# Reshaping a nanobody's contact with an HPr-family protein

The target is a protein of the phosphotransferase system HPr family.

Target sequence: MPLERLVTVTNPLGLHARPSARLVTVVNQFKSRVLLRRADDPNFVDAGSILSVMFLAAARGTPLVIRVEGEDEAAAMAAVVALFSEGQESSHVF

Starting nanobody: QVQLVESGGGLVQVGGSLRLSCVVSGSIPSDYIEGWYRQAPGKRREMVADIFGSGSTYYAGSVKGRFTISRDNAKKTSYLQMNNVKPEDTGVYYCRLLTNNPYWGQGTQVTVSS

Predicted starting complex, target first:
């Protein structure tokens, strides 16, 4: 089975254009297929596509499921999860 | 750490009913998805039903209208009510708790016989 993890959008403005572009940039560094869905929607979108990520319309507090499959799937999952945890784990607030 | 224990599996006749239970021990985060999956012999494990922390539910097409997932938060227990069972419902049923990590039970066998 592919790797799956649940994360929550913590950005006050949600997963809008800027955080979505950052996510897409990170995803495209890996060879693994990265998919996202809202926790209450069974349909995945391609996390490597900015338009697909924006389509989720994920507001702050929205739980998302990350699915990753490929040869570098563990590293890809860790990198994507870190983006959603960044504001809570950083000692530097920007 | 979270642990999940399934119970209620067994032999059931075609058209009959069976209720599976999954007791969750340990601390559950506020955001989670509870679900039931099944694996028939020679097949991959497949989703049967999900229940979200919000209470919303989703079902595989093959079981919609026949199975119902529910949760008793006080008992930390989810249930899968299986009605009008068919031979293709035979398999090992697993509960899953998806948080930032997936947790799985050990499974309970359901066998549908004529």
């Amino acid at each position: 089975m592919p790797l799956e993890r649940l994360v929550t959008v913590t950005n006050p403005l949600g997963l809008h254009a800027r955080p979505s572009a950052r996510l897409v940039t990170v995803v495209n560094q890996f060879k693994s297929r990265v998919l996202l869905r809202r926790a209450d929607d069974p349909n995945f979108v391609d996390a490597g596509s900015i338009l697909s990520v924006m389509f989720l319309a994920a507001a702050r507090g929205t739980p998302l499921v990350i699915r990753v499959e490929g040869e570098d799937e563990a590293a890809a999952m860790a990198a994507v999860v870190a983006l959603f945890s960044e504001g809570q784990e950083s000692s530097h607030v920007f | 750490q979270v642990q999940l224990v399934e119970s209620g599996g067994g032999l059931v006749q075609v058209g009959g009913s069976l209720r599976l239970s999954c007791v969750v021990s340990g601390s559950i985060p506020s955001d989670y998805i509870e679900g039931w999956y099944r694996q028939a012999p020679g097949k991959r494990r497949e989703m049967v039903a999900d229940i979200f922390g919000s209470g919303s539910t989703y079902y595989a097409g093959s079981v919609k209208g026949r199975f119902t997932i529910s949760r008793d938060n006080a008992k930390k227990t989810s249930y899968l009510q299986m009605n009008n069972v068919k031979p293709e419902d035979t398999g090992v049923y697993y509960c899953r708790l998806l948080t930032n990590n997936p947790y799985w039970g050990q499974g309970t066998q359901v066998t549908v016989s004529s």

Everything said here about structure or binding was computed, and none of it has been measured at the bench.

## CDR1 and CDR2 around Ala39

The first round paired two mutations, Y32A in CDR1 and F52E in CDR2, and the starting nanobody served as the baseline. Binder residues are counted straight along the chain, not by an antibody scheme. Tyr32 only grazed the target's Leu6, while Phe52 lay against the target's Ala39 and Asp40. With both mutations in place, the binder's predicted hold on the target became much looser, and the baseline stayed as it was. The model found no placement it could trust, so no new contacts can be read. One likely problem is charge: Glu52 would bring a negative side chain toward the negative Asp40.

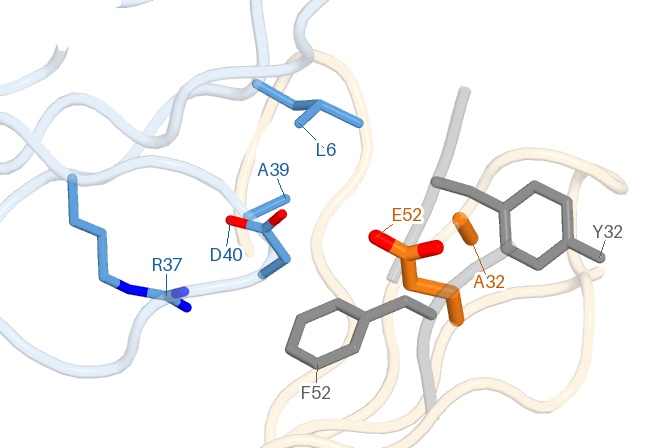
Y32A and F52E, with the old side chains in gray, the new ones in orange and the target's Leu6, Arg37, Ala39 and Asp40 in blue. Each close-up shows one of several predicted models, with close polar atoms joined by dashes; only those that persist from model to model count as bonds in the text.

The second round looked at F52I together with T99D in CDR3. Phe52 again started against Ala39 and Asp40, and Thr99 shared a backbone-to-backbone hydrogen bond with the target's Leu6. The predicted call was reduced binding, by a plain margin, so neither mutation was kept. The variant's pose was again too uncertain to give contacts. Isoleucine is still greasy enough for Ala39, so the charge that Asp99 brings near Leu6 may be the harder change to accept, though the pair was never split.

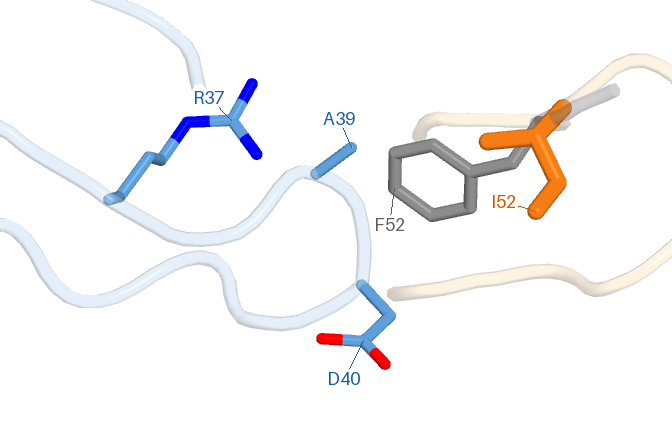
F52I, with the target's Arg37, Ala39 and Asp40.

## CDR3 beside Glu4 and Leu6

The third round moved to CDR3 with R96Y and L98Y. Arg96 formed a salt bridge with the target's Glu4, and Leu98 nestled against Glu4, Arg5, Leu6 and Val65. The effect of R96Y + L98Y on predicted binding was strongly detrimental, and the baseline did not move. No dependable pose emerged. Tyrosine carries no positive charge to set against Glu4, which probably accounts for part of the loss; the share due to Leu98 is unknown.

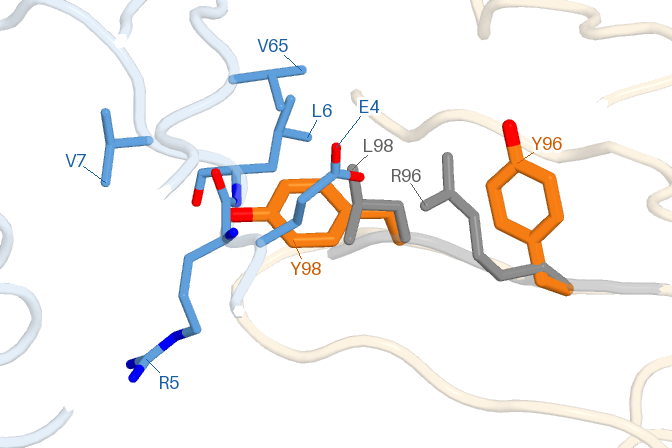
R96Y and L98Y laid onto the earlier design's pose, with the target's Glu4, Arg5, Leu6, Val7 and Val65.

The next round combined I33V in CDR1 with R96N in CDR3. Ile33 sat against Leu6 and Ala39 of the target, and Arg96 held its salt bridge with Glu4. The computed result for I33V + R96N was much weaker binding to the target, so the baseline was retained. The model could not place this variant reliably either. Valine is only slightly smaller than isoleucine, whereas asparagine gives up the charge facing Glu4, so the second change looks the more costly. That remains an inference.

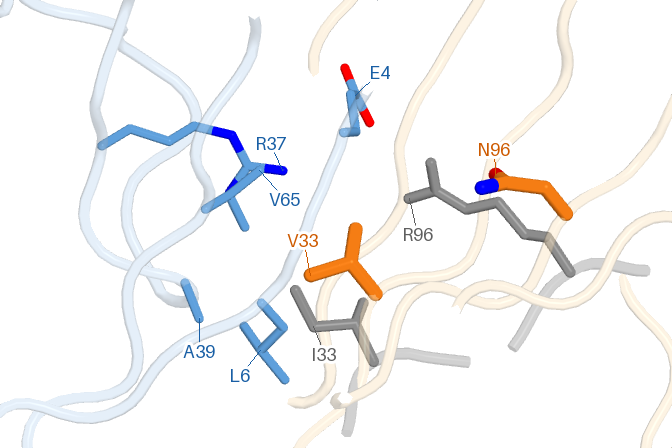
I33V and R96N, with the target's Glu4, Leu6, Arg37, Ala39 and Val65.

## CDR3 position 100 and its surroundings

The fifth round made three mutations at once: D31I in CDR1, Y58I in CDR2 and N100R in CDR3. Asp31 skimmed Leu6, Thr8 and Pro63 of the target, Tyr58 rested on Pro42, and Asn100 made only slight contact with Arg5 and Leu6. The D31I + Y58I + N100R variant looked like a far better binder than the baseline in the predictions, and it became the new baseline. Ile31 now settled on Pro63, and Ile58 kept the contact with Pro42. Arg100 lay against Val81, and its side chain hydrogen-bonded to that residue's backbone. Exchanging a charged residue for a greasy one beside Pro63, and gaining a longer side chain at position 100, may both have helped, but the trio cannot be divided.

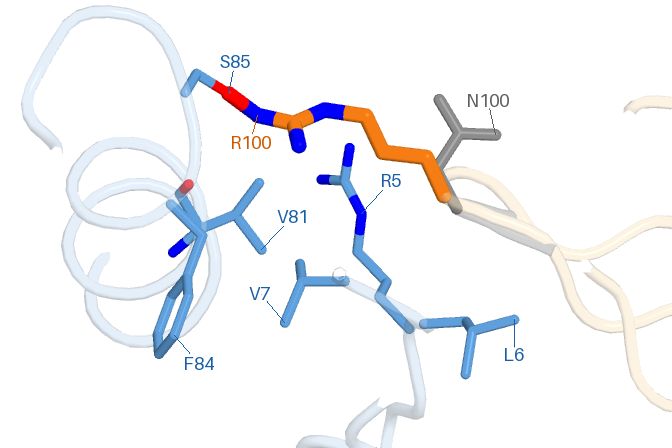
N100R, with the target's Arg5, Leu6, Val7, Val81, Phe84 and Ser85.

From that new baseline, the sixth round tried R96L and R100P. Arg96 was still paired with Glu4, and Arg100 had its contacts with Val81. The two mutations left the binder with a much looser predicted grip, and they were dropped. No trustworthy pose was available for the variant. Both replacements are uncharged, and neither can do the polar work of the arginine it displaced, which is a reasonable but unproven explanation.

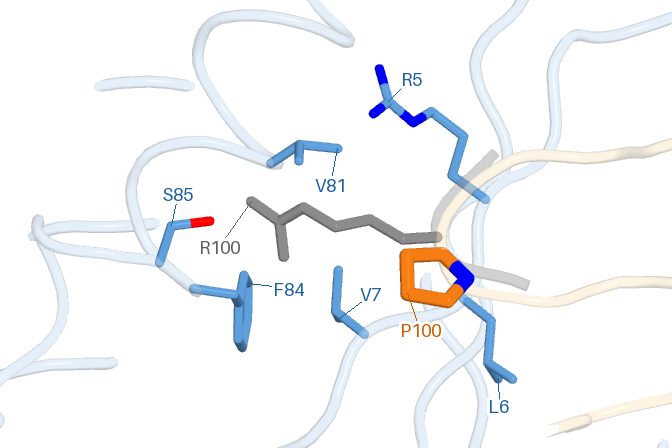
R100P laid onto the earlier design's pose, with the target's Arg5, Leu6, Val7, Val81, Phe84 and Ser85.

The seventh round tested T99F and R100Y. Thr99 supplied the backbone hydrogen bond to Leu6, next to Arg100 with its hold on Val81. The prediction was reduced binding, a plain loss, and the baseline was unchanged. This time the contacts could be read. Phe99 merely brushed Leu6, while Tyr100 lay on Arg5 and Val81 and took over a backbone-to-backbone hydrogen bond with Leu6. Elsewhere, Phe52 reached Pro63 and Asn101 leaned on Arg5, but Leu98 lost Glu4 and Arg96 came near the like-charged Arg37. Tyrosine can cover Val81, yet it did not reproduce arginine's side-chain hydrogen bond there, which may be part of the cost.

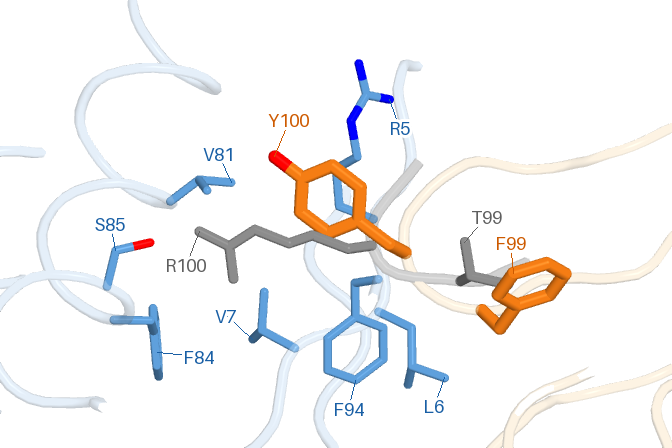
T99F and R100Y, with the target's Arg5, Leu6, Val7, Val81, Phe84, Ser85 and Phe94.

## CDR2 and the far end of CDR3

The eighth round joined F52T in CDR2 to N101D in CDR3. Phe52 covered Ala39 and Asp40, and Asn101 hydrogen-bonded to the target's Arg5. The effect of F52T + N101D on predicted binding was favorable, by a plain margin, and both mutations were carried forward. Thr52 kept Ala39 but let go of Asp40, while Ile58 now touched Asp40 and Asp41. Asp101 formed a salt bridge with Arg5, an attraction of opposite charges that probably helped. There were costs too: Arg100 lost its side-chain hydrogen bond to Val81's backbone, and Arg96 sat close to Arg37.

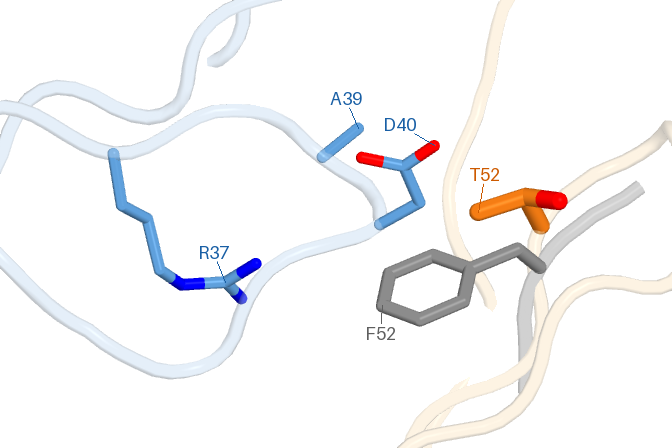
F52T, with the target's Arg37, Ala39 and Asp40.

The ninth round took I31L in CDR1 with D50L in CDR2. Ile31 rested on Thr8 and Pro63, and Asp50 made a salt bridge with the target's Arg37. Computed binding to the target was much weaker for I31L + D50L, and the baseline stood. The variant had no pose worth interpreting. Leucine at position 50 cannot answer the positive charge of Arg37, so that loss is the likelier culprit, although I31L was changed alongside it.

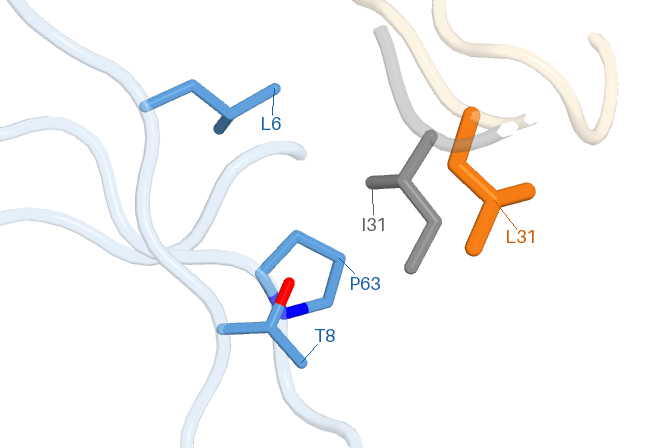
I31L laid onto the earlier design's pose, with the target's Leu6, Thr8 and Pro63.

The tenth round changed G53N in CDR2 and P102S in CDR3. Gly53 had no lasting contact with the target, and Pro102 only skirted Glu4. The G53N + P102S variant looked like a better binder than the baseline by prediction, a plain gain, and it became the new baseline. Asn53 still made no steady contact, and Ser102 stayed at the margin of Glu4. The visible difference was at Arg100, whose side chain now hydrogen-bonded to the backbones of Val81 and Phe84. The contacts do not show how the new residues brought this about.

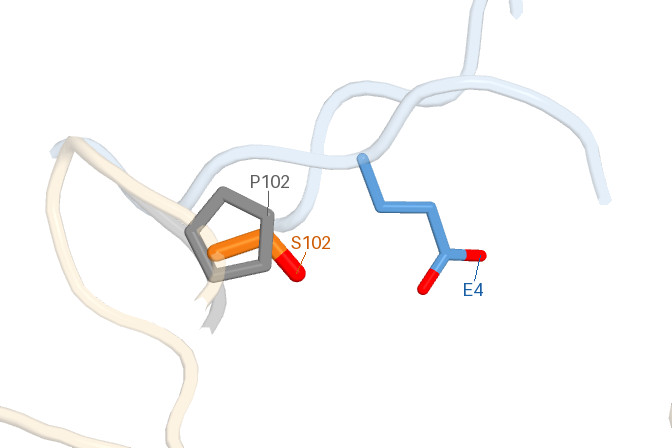
P102S, with the target's Glu4.

## Positions 31, 52, 96 and 100

The eleventh round put back two of the starting residues, with T52F and R100N. Thr52 sat on Ala39. Arg100 did several jobs: its backbone hydrogen-bonded to Arg5, its side chain bonded to the backbones of Val81 and Phe84, and it lay against Glu86. With both reversions, the predicted hold on the target was much looser, so they were rejected. Phe52 gained Pro63 while keeping Ala39, and Ile31 picked up Leu6, but Asn100 barely met Arg5 and Leu6. The shorter, uncharged asparagine did not replace arginine's contacts, which is the probable main loss.

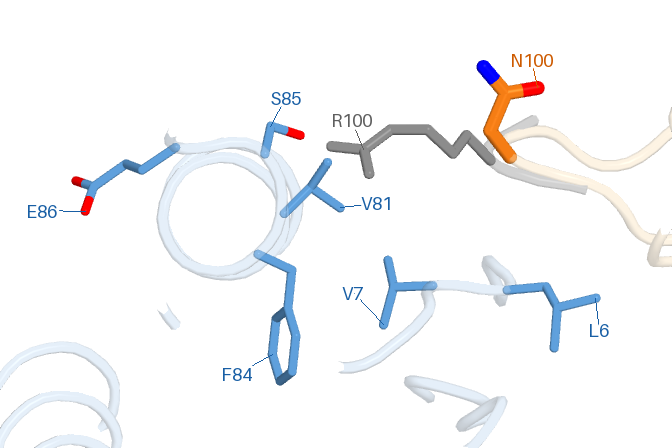
R100N, with the target's Leu6, Val7, Val81, Phe84, Ser85 and Glu86.

The twelfth round kept Arg100 and tried I31L with T52F. Ile31 touched Pro63, and Thr52 touched Ala39. The predicted call was again a large reduction in binding, and the baseline held. Yet the contacts seemed to grow: Leu31 reached Leu6 as well as Pro63, and Phe52 covered Pro63 as well as Ala39. Those contacts do not explain the drop. They do warn that added greasy contact is no guarantee of better predicted binding here.

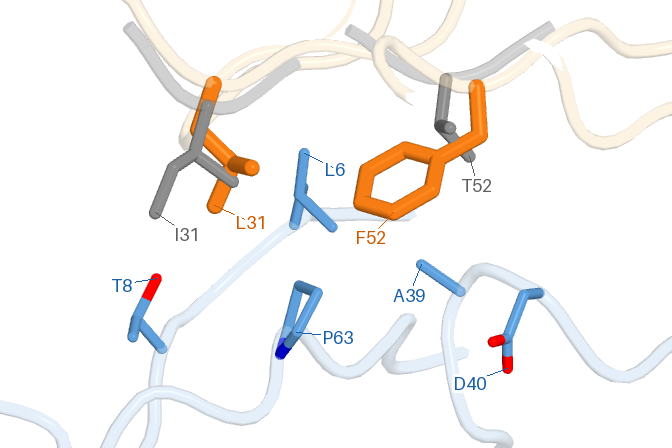
I31L and T52F, with the target's Leu6, Thr8, Ala39, Asp40 and Pro63.

The thirteenth round reversed the charge at one position and added charge at another, with R96E and I31R. Arg96 was paired with Glu4, though close to Arg37, and Ile31 lay on Pro63. The effect of I31R + R96E on predicted binding was severely detrimental, and neither was retained. The model offered no firm pose. Glu96 would face Glu4 with the same negative charge, a probable source of repulsion.

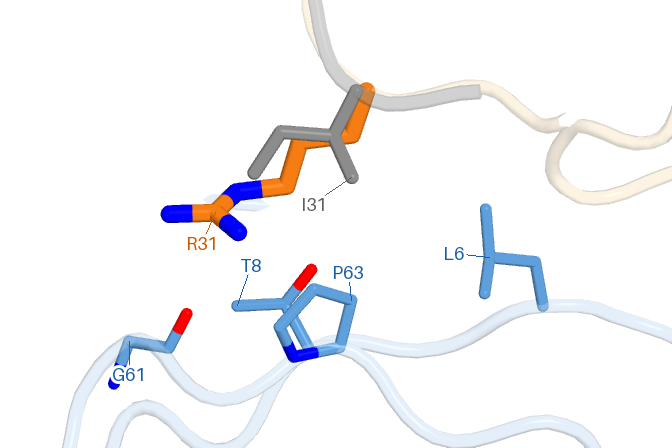
I31R laid onto the earlier design's pose, with the target's Leu6, Thr8, Gly61 and Pro63.

## CDR3 position 100 with its CDR1 and CDR2 partners

The fourteenth round assembled I31L, T57I and R100E. Ile31 sat on Pro63, Thr57 in CDR2 had no steady contact, and Arg100 held Arg5, Val81, Phe84 and Glu86 as before. Computed binding to the target came out much weaker for I31L + T57I + R100E, leaving the baseline in place. Leu31 touched Leu6 and Pro63, Ile57 still touched nothing steadily, and Glu100 kept only its backbone hydrogen bond to Arg5. A negative side chain is a poor substitute where arginine had lain against Glu86, which may explain much of the fall.

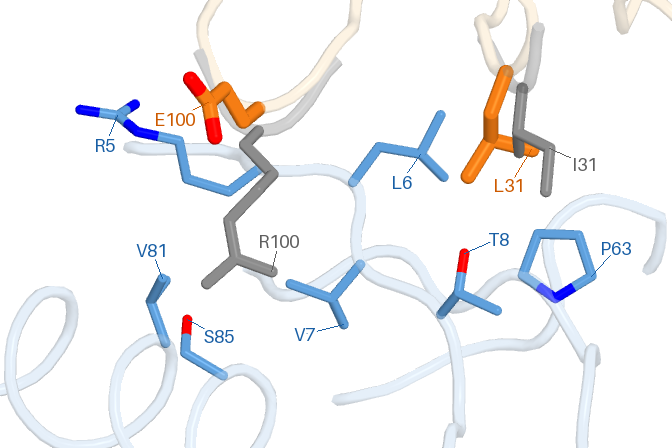
I31L and R100E, with the target's Arg5, Leu6, Val7, Thr8, Pro63, Val81 and Ser85.

The fifteenth round tried R96K with R100M. Arg96 had its salt bridge with Glu4 and its awkward closeness to Arg37; Arg100 had its full set of contacts. The R96K + R100M variant looked like a much worse binder than the baseline in the predictions, and it was set aside. Lys96 preserved the salt bridge without the crowding near Arg37, and Ser102's side chain gained a hydrogen bond to Glu4's backbone. Met100, however, kept only the backbone bond to Arg5. Methionine is long but uncharged, so it probably could not stand in for arginine's polar contacts.

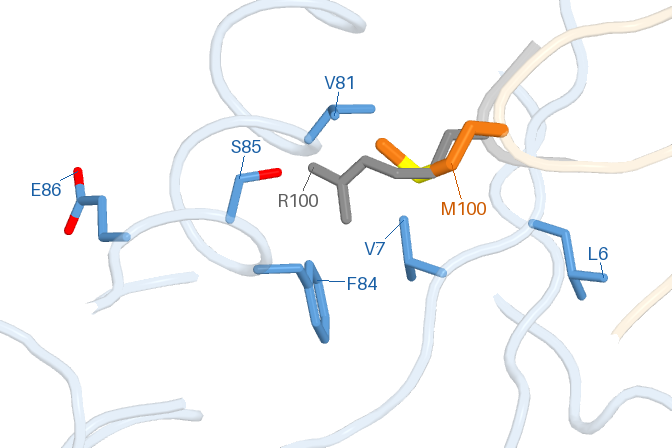
R100M, with the target's Leu6, Val7, Val81, Phe84, Ser85 and Glu86.

The sixteenth round brought together I31L, I58N and R100D. Ile31 sat on Pro63, Ile58 covered Asp40, Asp41 and Pro42, and Arg100 was engaged as before. The predicted hold became much looser, and the baseline was kept. Leu31 added Leu6. Asn58 stayed on Pro42 and hydrogen-bonded through its side chain to Ala39's backbone, but lost Asp40 and Asp41. Asp100 retained just the backbone bond to Arg5. Its short, negative side chain is a likely weakness, with the other two mutations possibly contributing.

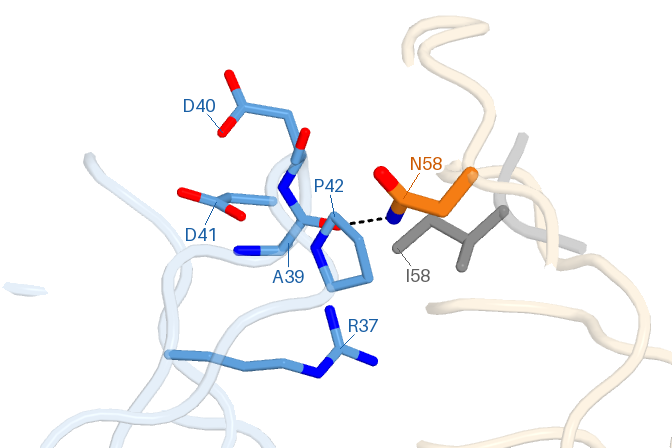
I58N, with the target's Arg37, Ala39, Asp40, Asp41 and Pro42.

The seventeenth round looked at I33L with R100S. Ile33 touched Leu6 and Ala39, and Arg100 had the same contacts as before. The prediction was reduced binding, plainly so, and the baseline remained. Leu33 held Ala39 but lost Leu6, while Ser100 kept only the backbone bond to Arg5. Serine is polar but small, so it probably could not span to arginine's other partners.

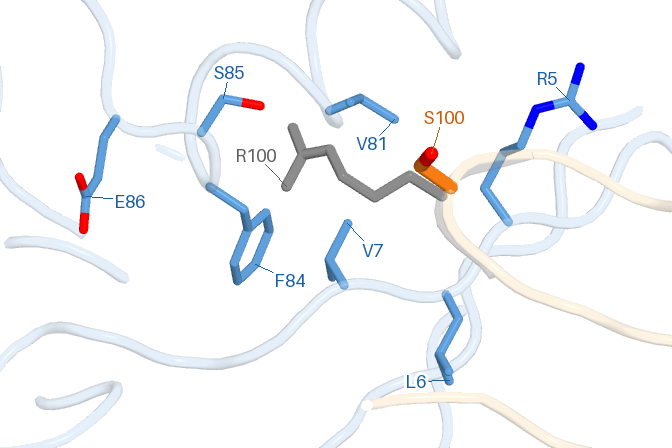
R100S, with the target's Arg5, Leu6, Val7, Val81, Phe84, Ser85 and Glu86.

The eighteenth round used I31L and R100E without the T57I change. Ile31 began on Pro63, and Arg100 on its usual partners. The effect of I31L + R100E on predicted binding was strongly detrimental, and the baseline was not replaced. Leu31 again touched Leu6 and Pro63, and Glu100 again kept only the backbone bond to Arg5. So this pair is enough for a large predicted loss without T57I, and the reversed charge at position 100 remains the likeliest reason.

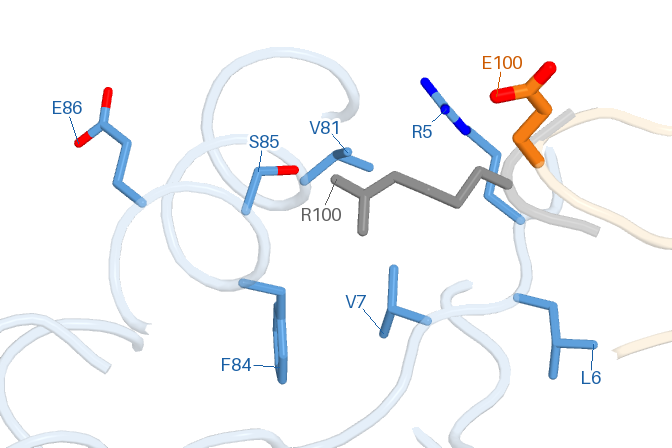
R100E, with the target's Arg5, Leu6, Val7, Val81, Phe84, Ser85 and Glu86.

## The complete interface

The best design overall was the one reached in the tenth round. It carries D31I, F52T, G53N, Y58I, N100R, N101D and P102S, and it is predicted to bind far better than the starting nanobody.

Best design: QVQLVESGGGLVQVGGSLRLSCVVSGSIPSIYIEGWYRQAPGKRREMVADITNSGSTIYAGSVKGRFTISRDNAKKTSYLQMNNVKPEDTGVYYCRLLTRDSYWGQGTQVTVSS

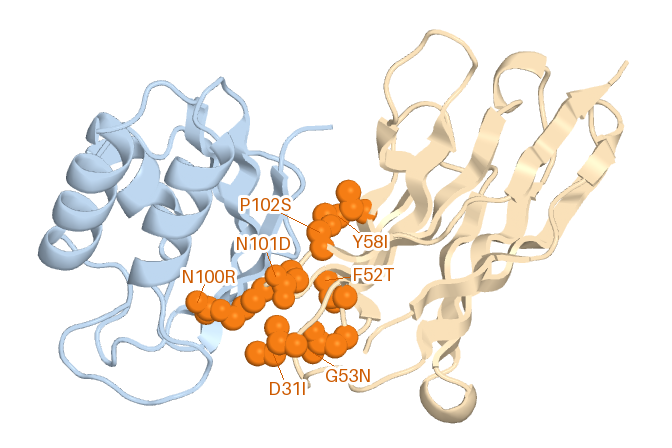
The whole final complex, with the target in pale blue, the binder in pale orange and the side chains that differ from the start as orange spheres.

## What this target wants from a binder

The predictions favor arginine at position 100 most consistently. Its side chain reaches the backbones of Val81 and Phe84 and lies against Glu86. Proline, tyrosine, asparagine, glutamate, methionine, aspartate and serine all came with predicted losses. Each had a partner mutation, but the pattern held across different partners. Where the backbone bond to Arg5 survived, it was not enough.

Position 96 should stay positive to face Glu4. Tyrosine, asparagine, leucine and glutamate all accompanied large predicted losses. Lysine kept the salt bridge, and its own effect is hidden behind R100M. Aspartate at position 50 suits Arg37, and its one replacement, leucine, fared badly in company. Aspartate at 101 arrived with a gain and a salt bridge to Arg5, though that bridge is not seen in the final complex.

Around these charges, the predictions favor compact greasy side chains: isoleucine at 31 against Pro63, isoleucine at 33 against Leu6 and Ala39, isoleucine at 58 along Asp40 to Pro42, and leucine at 98 over Glu4 to Leu6 and Val65. Threonine suits position 99, which offers its backbone to Leu6, and position 52, beside Ala39. Most of these preferences rest on combined mutations, so they are leads, not settled rules.

The things to avoid are negative charge near Glu4, Asp40 or Glu86, loss of the charges that pair with Glu4 and Arg37, and extra greasy bulk at 31 and 52 added merely to gain contact.